# Pairing a minibinder with a strand of BH2148

An exposed β-strand poses a double problem: a partner must satisfy its backbone hydrogen bonds while fitting side chains against the greasy and charged groups around it. Here a 69-residue minibinder meets such a site on the BH2148 protein of Halalkalibacterium halodurans. All structures and binding outcomes below are computed, not measured.

Target: MRVITCHPKEAPIVEELPFGVKDVLRHVGEEAMSLRFHYEGKPYTLICSKEGVRVNRQKEIKGLYGRFLLCDRAENDEWQSLNEQEAHQLCEVLATNGFSLDQIVYH

Starting binder: GSFEKPKELIYVPPKNATQKQLEKIAKEALKKVKKEGKERFGAKDVKVKILKDKNGDDYLLFIFEYPNN

In the starting model, the binder's first two strands pair with target Ala32, Ser34, Arg36 and His38, while its helix lies near target Lys50 and Val53. Each variant is made from the baseline, the best design so far, and compared with it.

## Variant 1

With p.Glu4Gln/p.Asp53Glu, the binder is expected to bind much less tightly. In the baseline, binder Glu4 pairs with the backbone of target Arg36 and hydrogen-bonds to target His38, while binder Asp53 bonds to the backbone of target Val21. Removing one charge and lengthening another side chain might disturb either site, but the variant has no reliable pose to inspect. Neither replacement is kept.

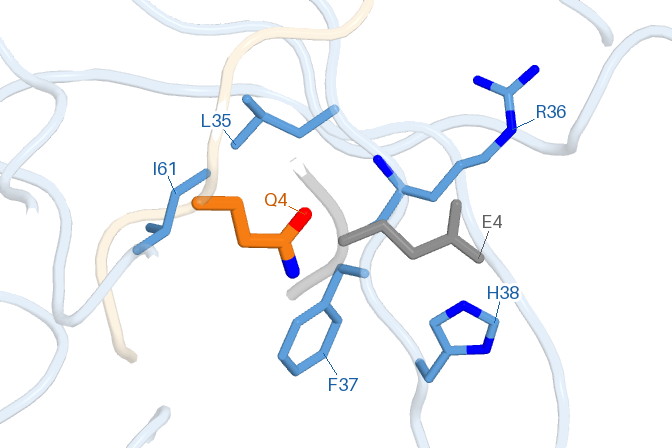
The p.Glu4Gln replacement overlaid on the baseline pose near target Arg36 and His38, with the old side chain gray, the new one orange and target residues blue. Each close-up shows one of several predicted models, with close polar atoms joined by dashes; the text counts only contacts that most of the models share.

## Variant 2

For p.Leu9Asp/p.Phe41Tyr, the prediction flags a large affinity loss. Binder Leu9 and helix residue Phe41 both cover target Met33, and Phe41 also meets target Val53 and Val55. A carboxylate or hydroxyl could be costly to bury there, though with no dependable pose this is only inference. The baseline stands.

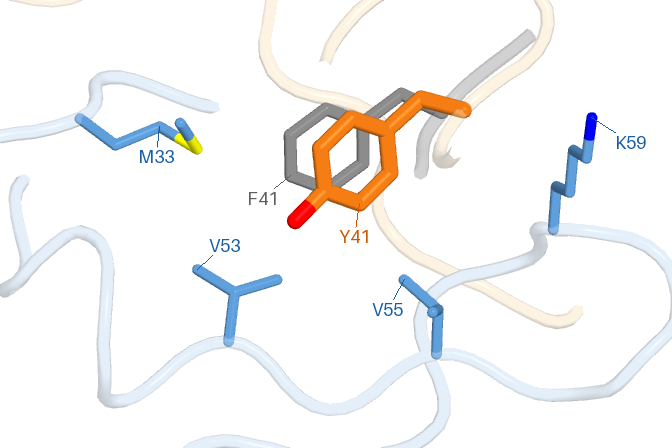
The p.Phe41Tyr replacement overlaid on the baseline pose beside target Met33, Val53 and Val55.

## Variant 3

In silico, p.Leu9Val/p.Glu39Asp should leave affinity about the same. In the binder's second strand, the shorter Val9 keeps target Lys50 but loses target Glu31 and Met33, suggesting that leucine's reach is dispensable. Binder residue 39 only grazes target Lys59 either way. The pair is not retained.

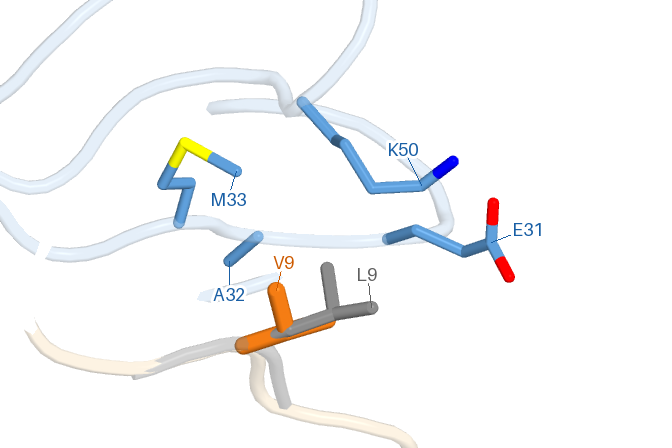
The p.Leu9Val replacement with target Glu31, Met33 and Lys50.

## Variant 4

The p.Pro6Ile/p.Leu9Lys pair appears neutral in the model. Binder loop residue Ile6 adds target Leu35 and Val53 to proline's contacts, but binder Phe64 loses target Met33. Binder Lys9 forms a salt bridge with target Glu31 while approaching the like charge of target Lys50. Gains and costs may cancel, and the baseline is unchanged.

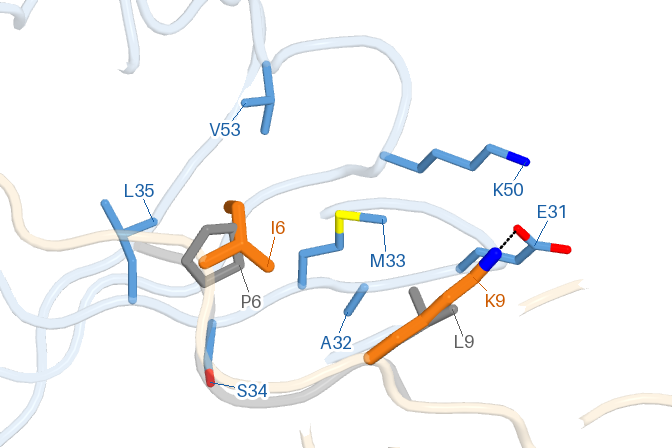
The p.Pro6Ile/p.Leu9Lys replacements with target Glu31, Met33, Leu35, Lys50 and Val53.

## Variant 5

If the binder undergoes p.Pro6Met/p.Tyr59Ser, its complex is predicted to form less readily. Binder Met6 trades target Ile61 for Leu35 and Val53. In the binder's fourth strand, Ser59 still touches target Val21, but presumably shields it less well than a ring. Both replacements are dropped.

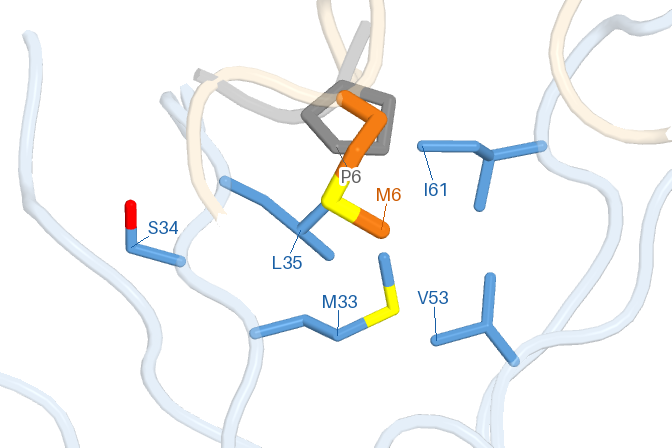
The p.Pro6Met replacement with target Met33, Leu35, Val53 and Ile61.

## Variant 6

The p.Lys5Phe/p.Phe41Ser variant: a far worse binder, by prediction. Binder Lys5 only skims target Lys59 and Ile61, whereas binder Phe41 fills a hydrophobic patch that serine could scarcely cover. Both variants altering Phe41 lack a credible pose, which casts suspicion on that position without isolating it. Neither change is kept.

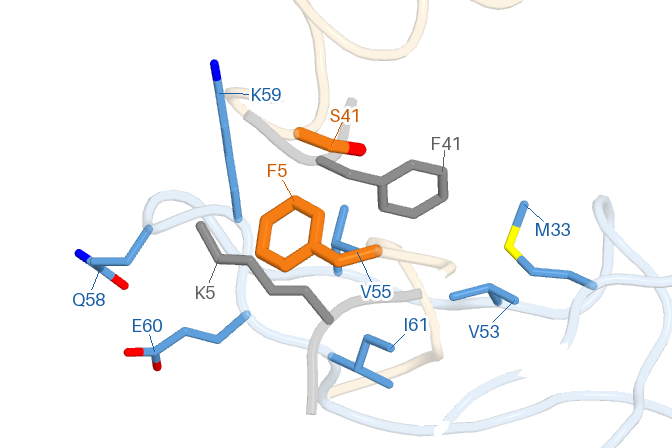
The p.Lys5Phe/p.Phe41Ser replacements overlaid on the baseline pose near target Met33, Val53, Val55 and Ile61.

## Variant 7

With p.Ser2Met/p.Lys7Pro, the binder is expected to bind much more tightly. Binder Met2 preserves the backbone bond to target His38 and adds contact with target Phe37. Binder Pro7 gives up lysine's backbone bond to target Ser34, but removes a positive charge beside target Arg36 and settles against target Met33 and Ile61. Binder Glu8 also gains a salt bridge to target Arg73. Less repulsion and a stiffer loop could both contribute. This pair becomes the baseline.

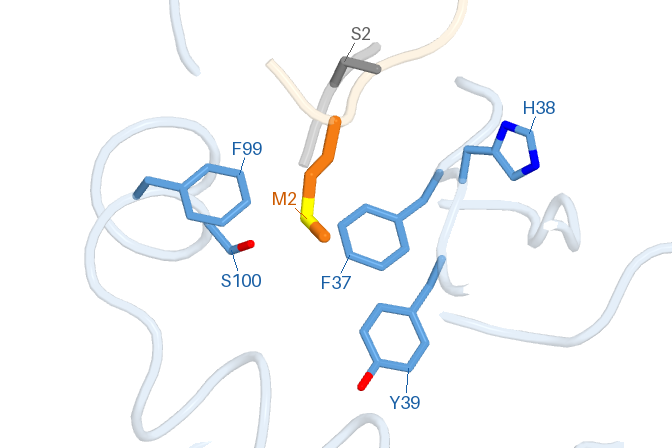
The p.Ser2Met replacement with target Phe37, His38 and Phe99.

## Variant 8

For p.Glu36Leu/p.Glu39Asp, the model flags a large affinity loss. Binder Leu36 forfeits the helix's salt bridge to target Lys50 and finds little packing in return. Binder Asp39 keeps the backbone-mediated bond to target Lys59. Since Asp39 is tolerated in variant 3, albeit on an earlier baseline, the lost bridge is the likelier cause. The pair is rejected.

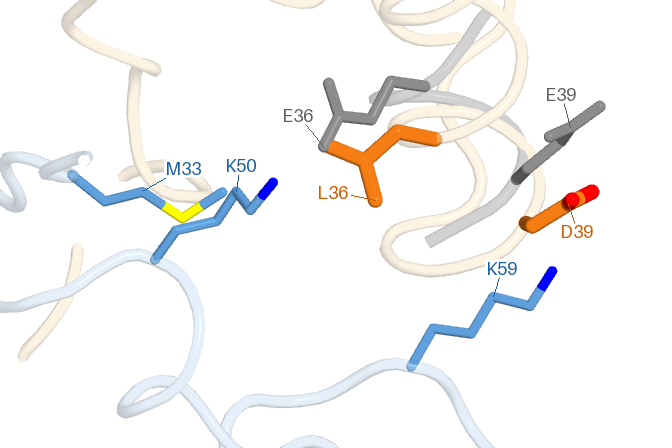
The p.Glu36Leu/p.Glu39Asp replacements with target Met33, Lys50 and Lys59.

## Variant 9

In silico, p.Glu4Val/p.Tyr59Leu should lower affinity sharply. Binder Val4 leaves target Arg36 to pair with target Val105 and His107, and binder residues 3 and 5 take over the backbone bonds to target His38 and Arg36. Binder Leu59 retains target Val21 and Trp79, so the shifted strand register is the more conspicuous suspect. The baseline stays.

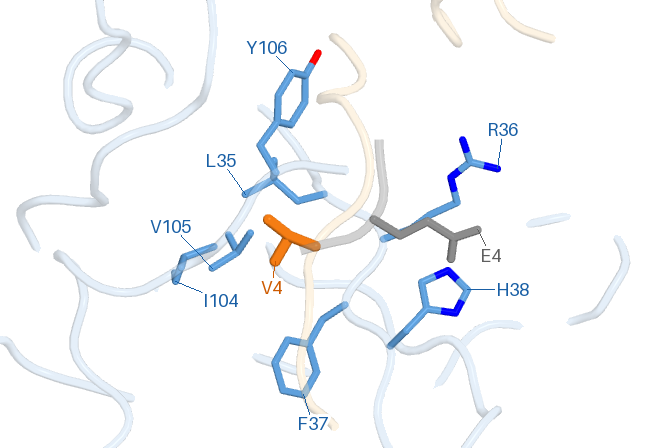
The p.Glu4Val replacement with target Arg36, Phe37, Ile104 and Val105.

## Variant 10

The p.Ile10Met/p.Tyr59Trp pair appears, as modelled, to compromise binding. Binder Met10 keeps isoleucine's contacts and adds target Ser34, but the bulkier binder Trp59 loses target Trp79. The bridge from binder Glu8 to target Arg73 also disappears. The new side chains may fit this surface less neatly, and neither is carried forward.

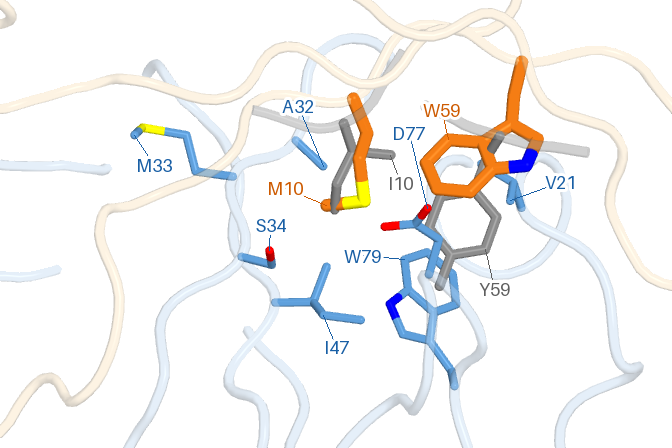
The p.Ile10Met/p.Tyr59Trp replacements with target Val21, Ala32, Ser34 and Trp79.

## Variant 11

If the binder undergoes p.Glu4Ser/p.Lys54Ile, its complex is predicted to form more readily. Binder loop residue Ile54 extends its packing from target Met1 to Phe19, a nonpolar pair well suited to isoleucine, and binder Asp53 now meets target Trp79. Binder Ser4 loses glutamate's contacts with target Arg36 and makes no persistent new ones here. The loop packing offers the readier explanation, though it is not tested alone. Both replacements enter the baseline.

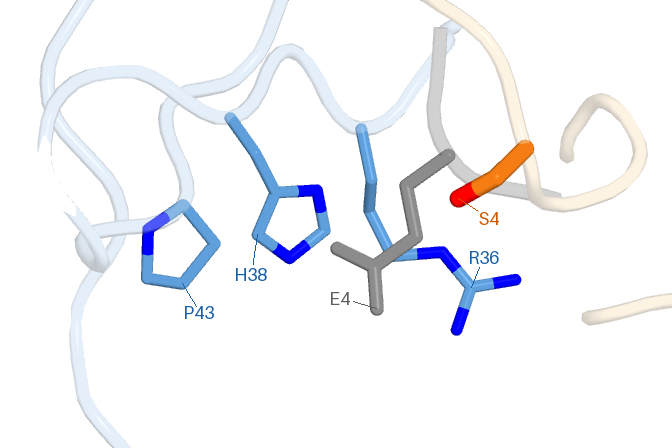
The p.Glu4Ser replacement near target Arg36 and His38.

## Variant 12

The p.Met2Ser/p.Pro6Leu variant: essentially no change in predicted binding. Binder Ser2 relinquishes methionine's contacts with target Phe37 and Asn97. Binder Leu6 has the backbone NH that proline lacks, and it now pairs with and rests against target Arg36. That may compensate, or Met2 may matter little. The baseline is retained.

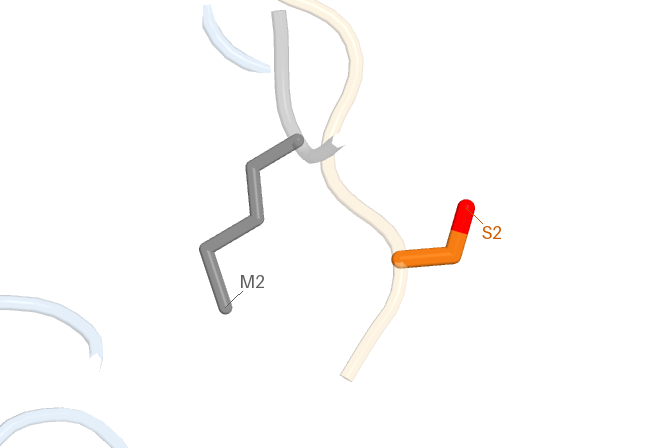
The p.Met2Ser replacement, with the old binder overlaid on the new pose and no target residue close enough to draw.

## Variant 13

With p.Lys38Trp/p.Arg40His, the binder is expected to bind less tightly. On the binder helix, Trp38 loses the bond to target Lys59, and His40 no longer reaches the backbone of target Lys50 and Val53. The salt bridge from binder Glu36 to target Lys50 goes too, suggesting a generally less well seated helix. Neither replacement is adopted.

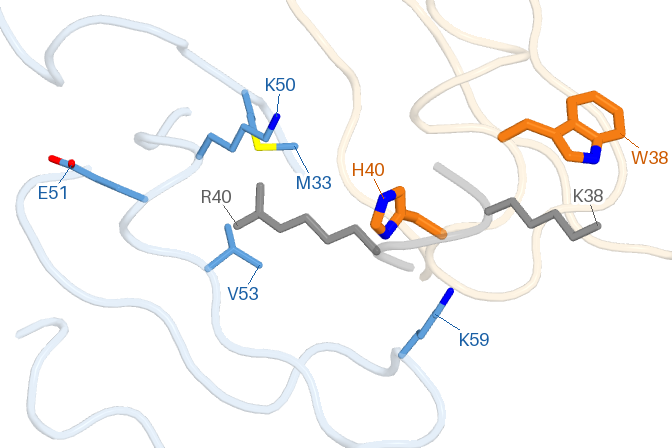
The p.Lys38Trp/p.Arg40His replacements with target Lys50, Val53 and Lys59.

## Variant 14

For p.Met2Ser/p.Leu61Lys, the prediction flags a large affinity loss. Binder Ser2 again makes no lasting contact, but its tolerance in variant 12 points toward binder Lys61. Leucine there only brushes target Ser34, Arg73 and Asp77, so direct contacts explain little. Lysine may unsettle the binder's own sheet, since binder Glu8 and Ile10 both lose target interactions. The pair is discarded.

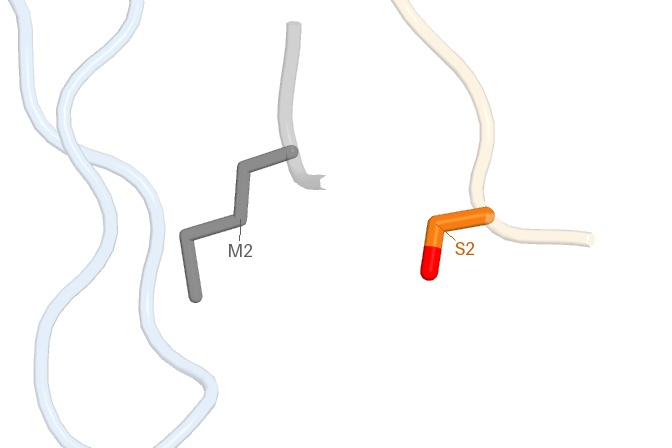
The p.Met2Ser replacement in this variant, with the old binder overlaid on the new pose and no target residue within drawing range.

## Variant 15

In silico, p.Phe3Leu/p.Lys5Tyr should raise affinity. Binder Leu3 stays against target Phe37, Leu46 and Leu64, exchanging target Leu35 and Ile61 for Ile104. Binder Tyr5, replacing a lysine with no stable contact, covers target Ile61 and hydrogen-bonds to its backbone. Binder Met2 also regains its pairing with target His38. The two replacements may share this hydrophobic surface more effectively, and together they form the new baseline.

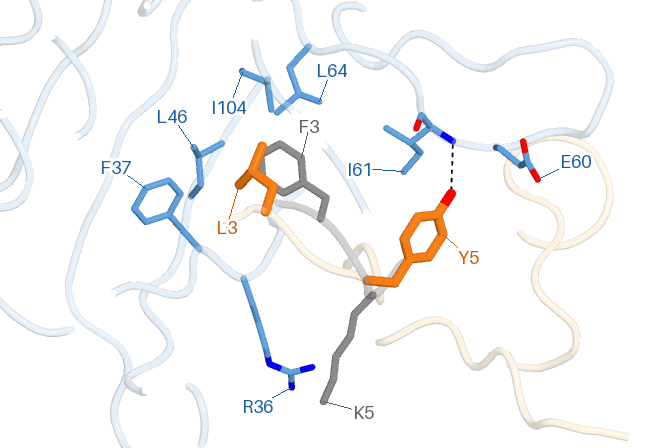
The p.Phe3Leu/p.Lys5Tyr replacements with target Phe37, Leu46, Ile61, Leu64 and Ile104.

## Variant 16

The p.Met2Asp/p.Leu3Phe pair appears to weaken modelled binding. Binder Asp2 keeps the backbone bond to target His38 and touches target His107, while binder Phe3 swaps target Ile104 for Phe99. A charge beside the hydrophobic pocket or a poorer fit within it could be responsible; the contacts cannot decide. The baseline holds.

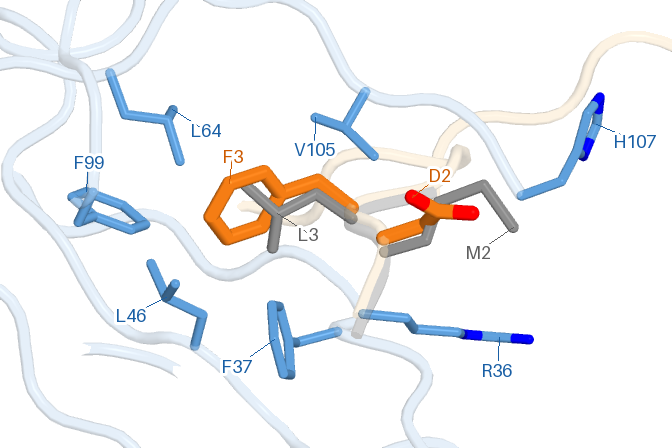
The p.Met2Asp/p.Leu3Phe replacements with target Phe37, Leu46, Leu64, Phe99 and His107.

## Variant 17

If the binder undergoes p.Arg40Met/p.Phe64Leu, its complex is predicted to form about as readily. Binder Met40 replaces a like-charge encounter with nonpolar contact against target Lys50, and binder Leu64 loses a marginal contact with target Met33. Neither original side chain seems essential here, and the pair is not carried forward.

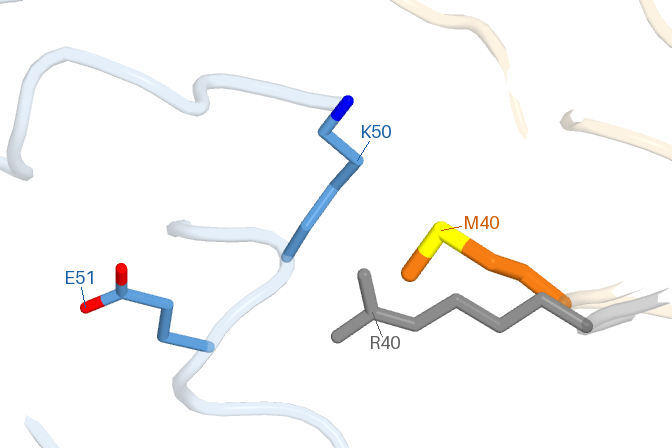
The p.Arg40Met replacement with target Lys50 and Glu51.

## What the target asks of a binder

The best design is variant 15, carrying p.Ser2Met/p.Phe3Leu/p.Glu4Ser/p.Lys5Tyr/p.Lys7Pro/p.Lys54Ile. It is predicted to bind far better than the start, with a confidently modelled interface.

Final binder: GMLSYPPELIYVPPKNATQKQLEKIAKEALKKVKKEGKERFGAKDVKVKILKDINGDDYLLFIFEYPNN

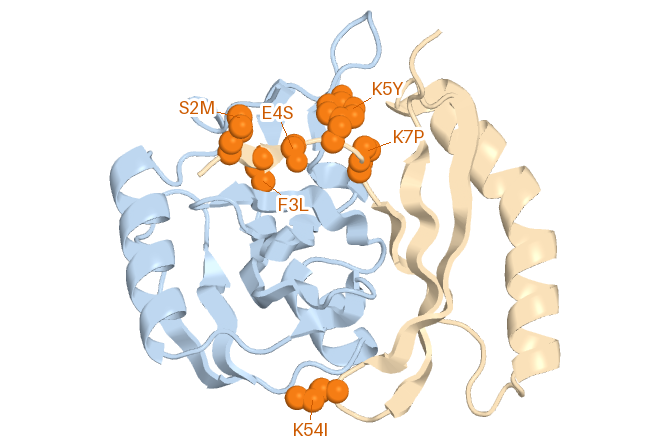
The final complex, with the target pale blue, the binder pale orange and side chains that differ from the start as orange spheres.

The predictions favor an extended binder segment held in register: Met2, Ser4, Glu8 and Ile10 pair with target His38, Arg36, Ser34 and Ala32, respectively. Ser4, though detached in variant 11, also hydrogen-bonds to target His38 in the final model.

Around this backbone, they favor nonpolar cover. Binder Leu3 fills the pocket at target Phe37, Leu46 and Leu64, while binder Tyr5 and Pro7 flank target Ile61. Binder Phe41 covers target Met33, Val53 and Val55, binder Ile54 meets target Met1 and Phe19, and binder Tyr59 spans target Val21 and Trp79. Acids suit binder positions 8 and 36, opposite target Arg73 and Lys50. Binder positions 6 and 9 tolerate some variation.

The models argue against polar replacements for binder Phe41, exchanging Tyr59, placing lysine at binder position 61, losing the Glu36 salt bridge or shifting the strand register. Because every replacement is tested in a pair, these position-specific preferences remain inferences.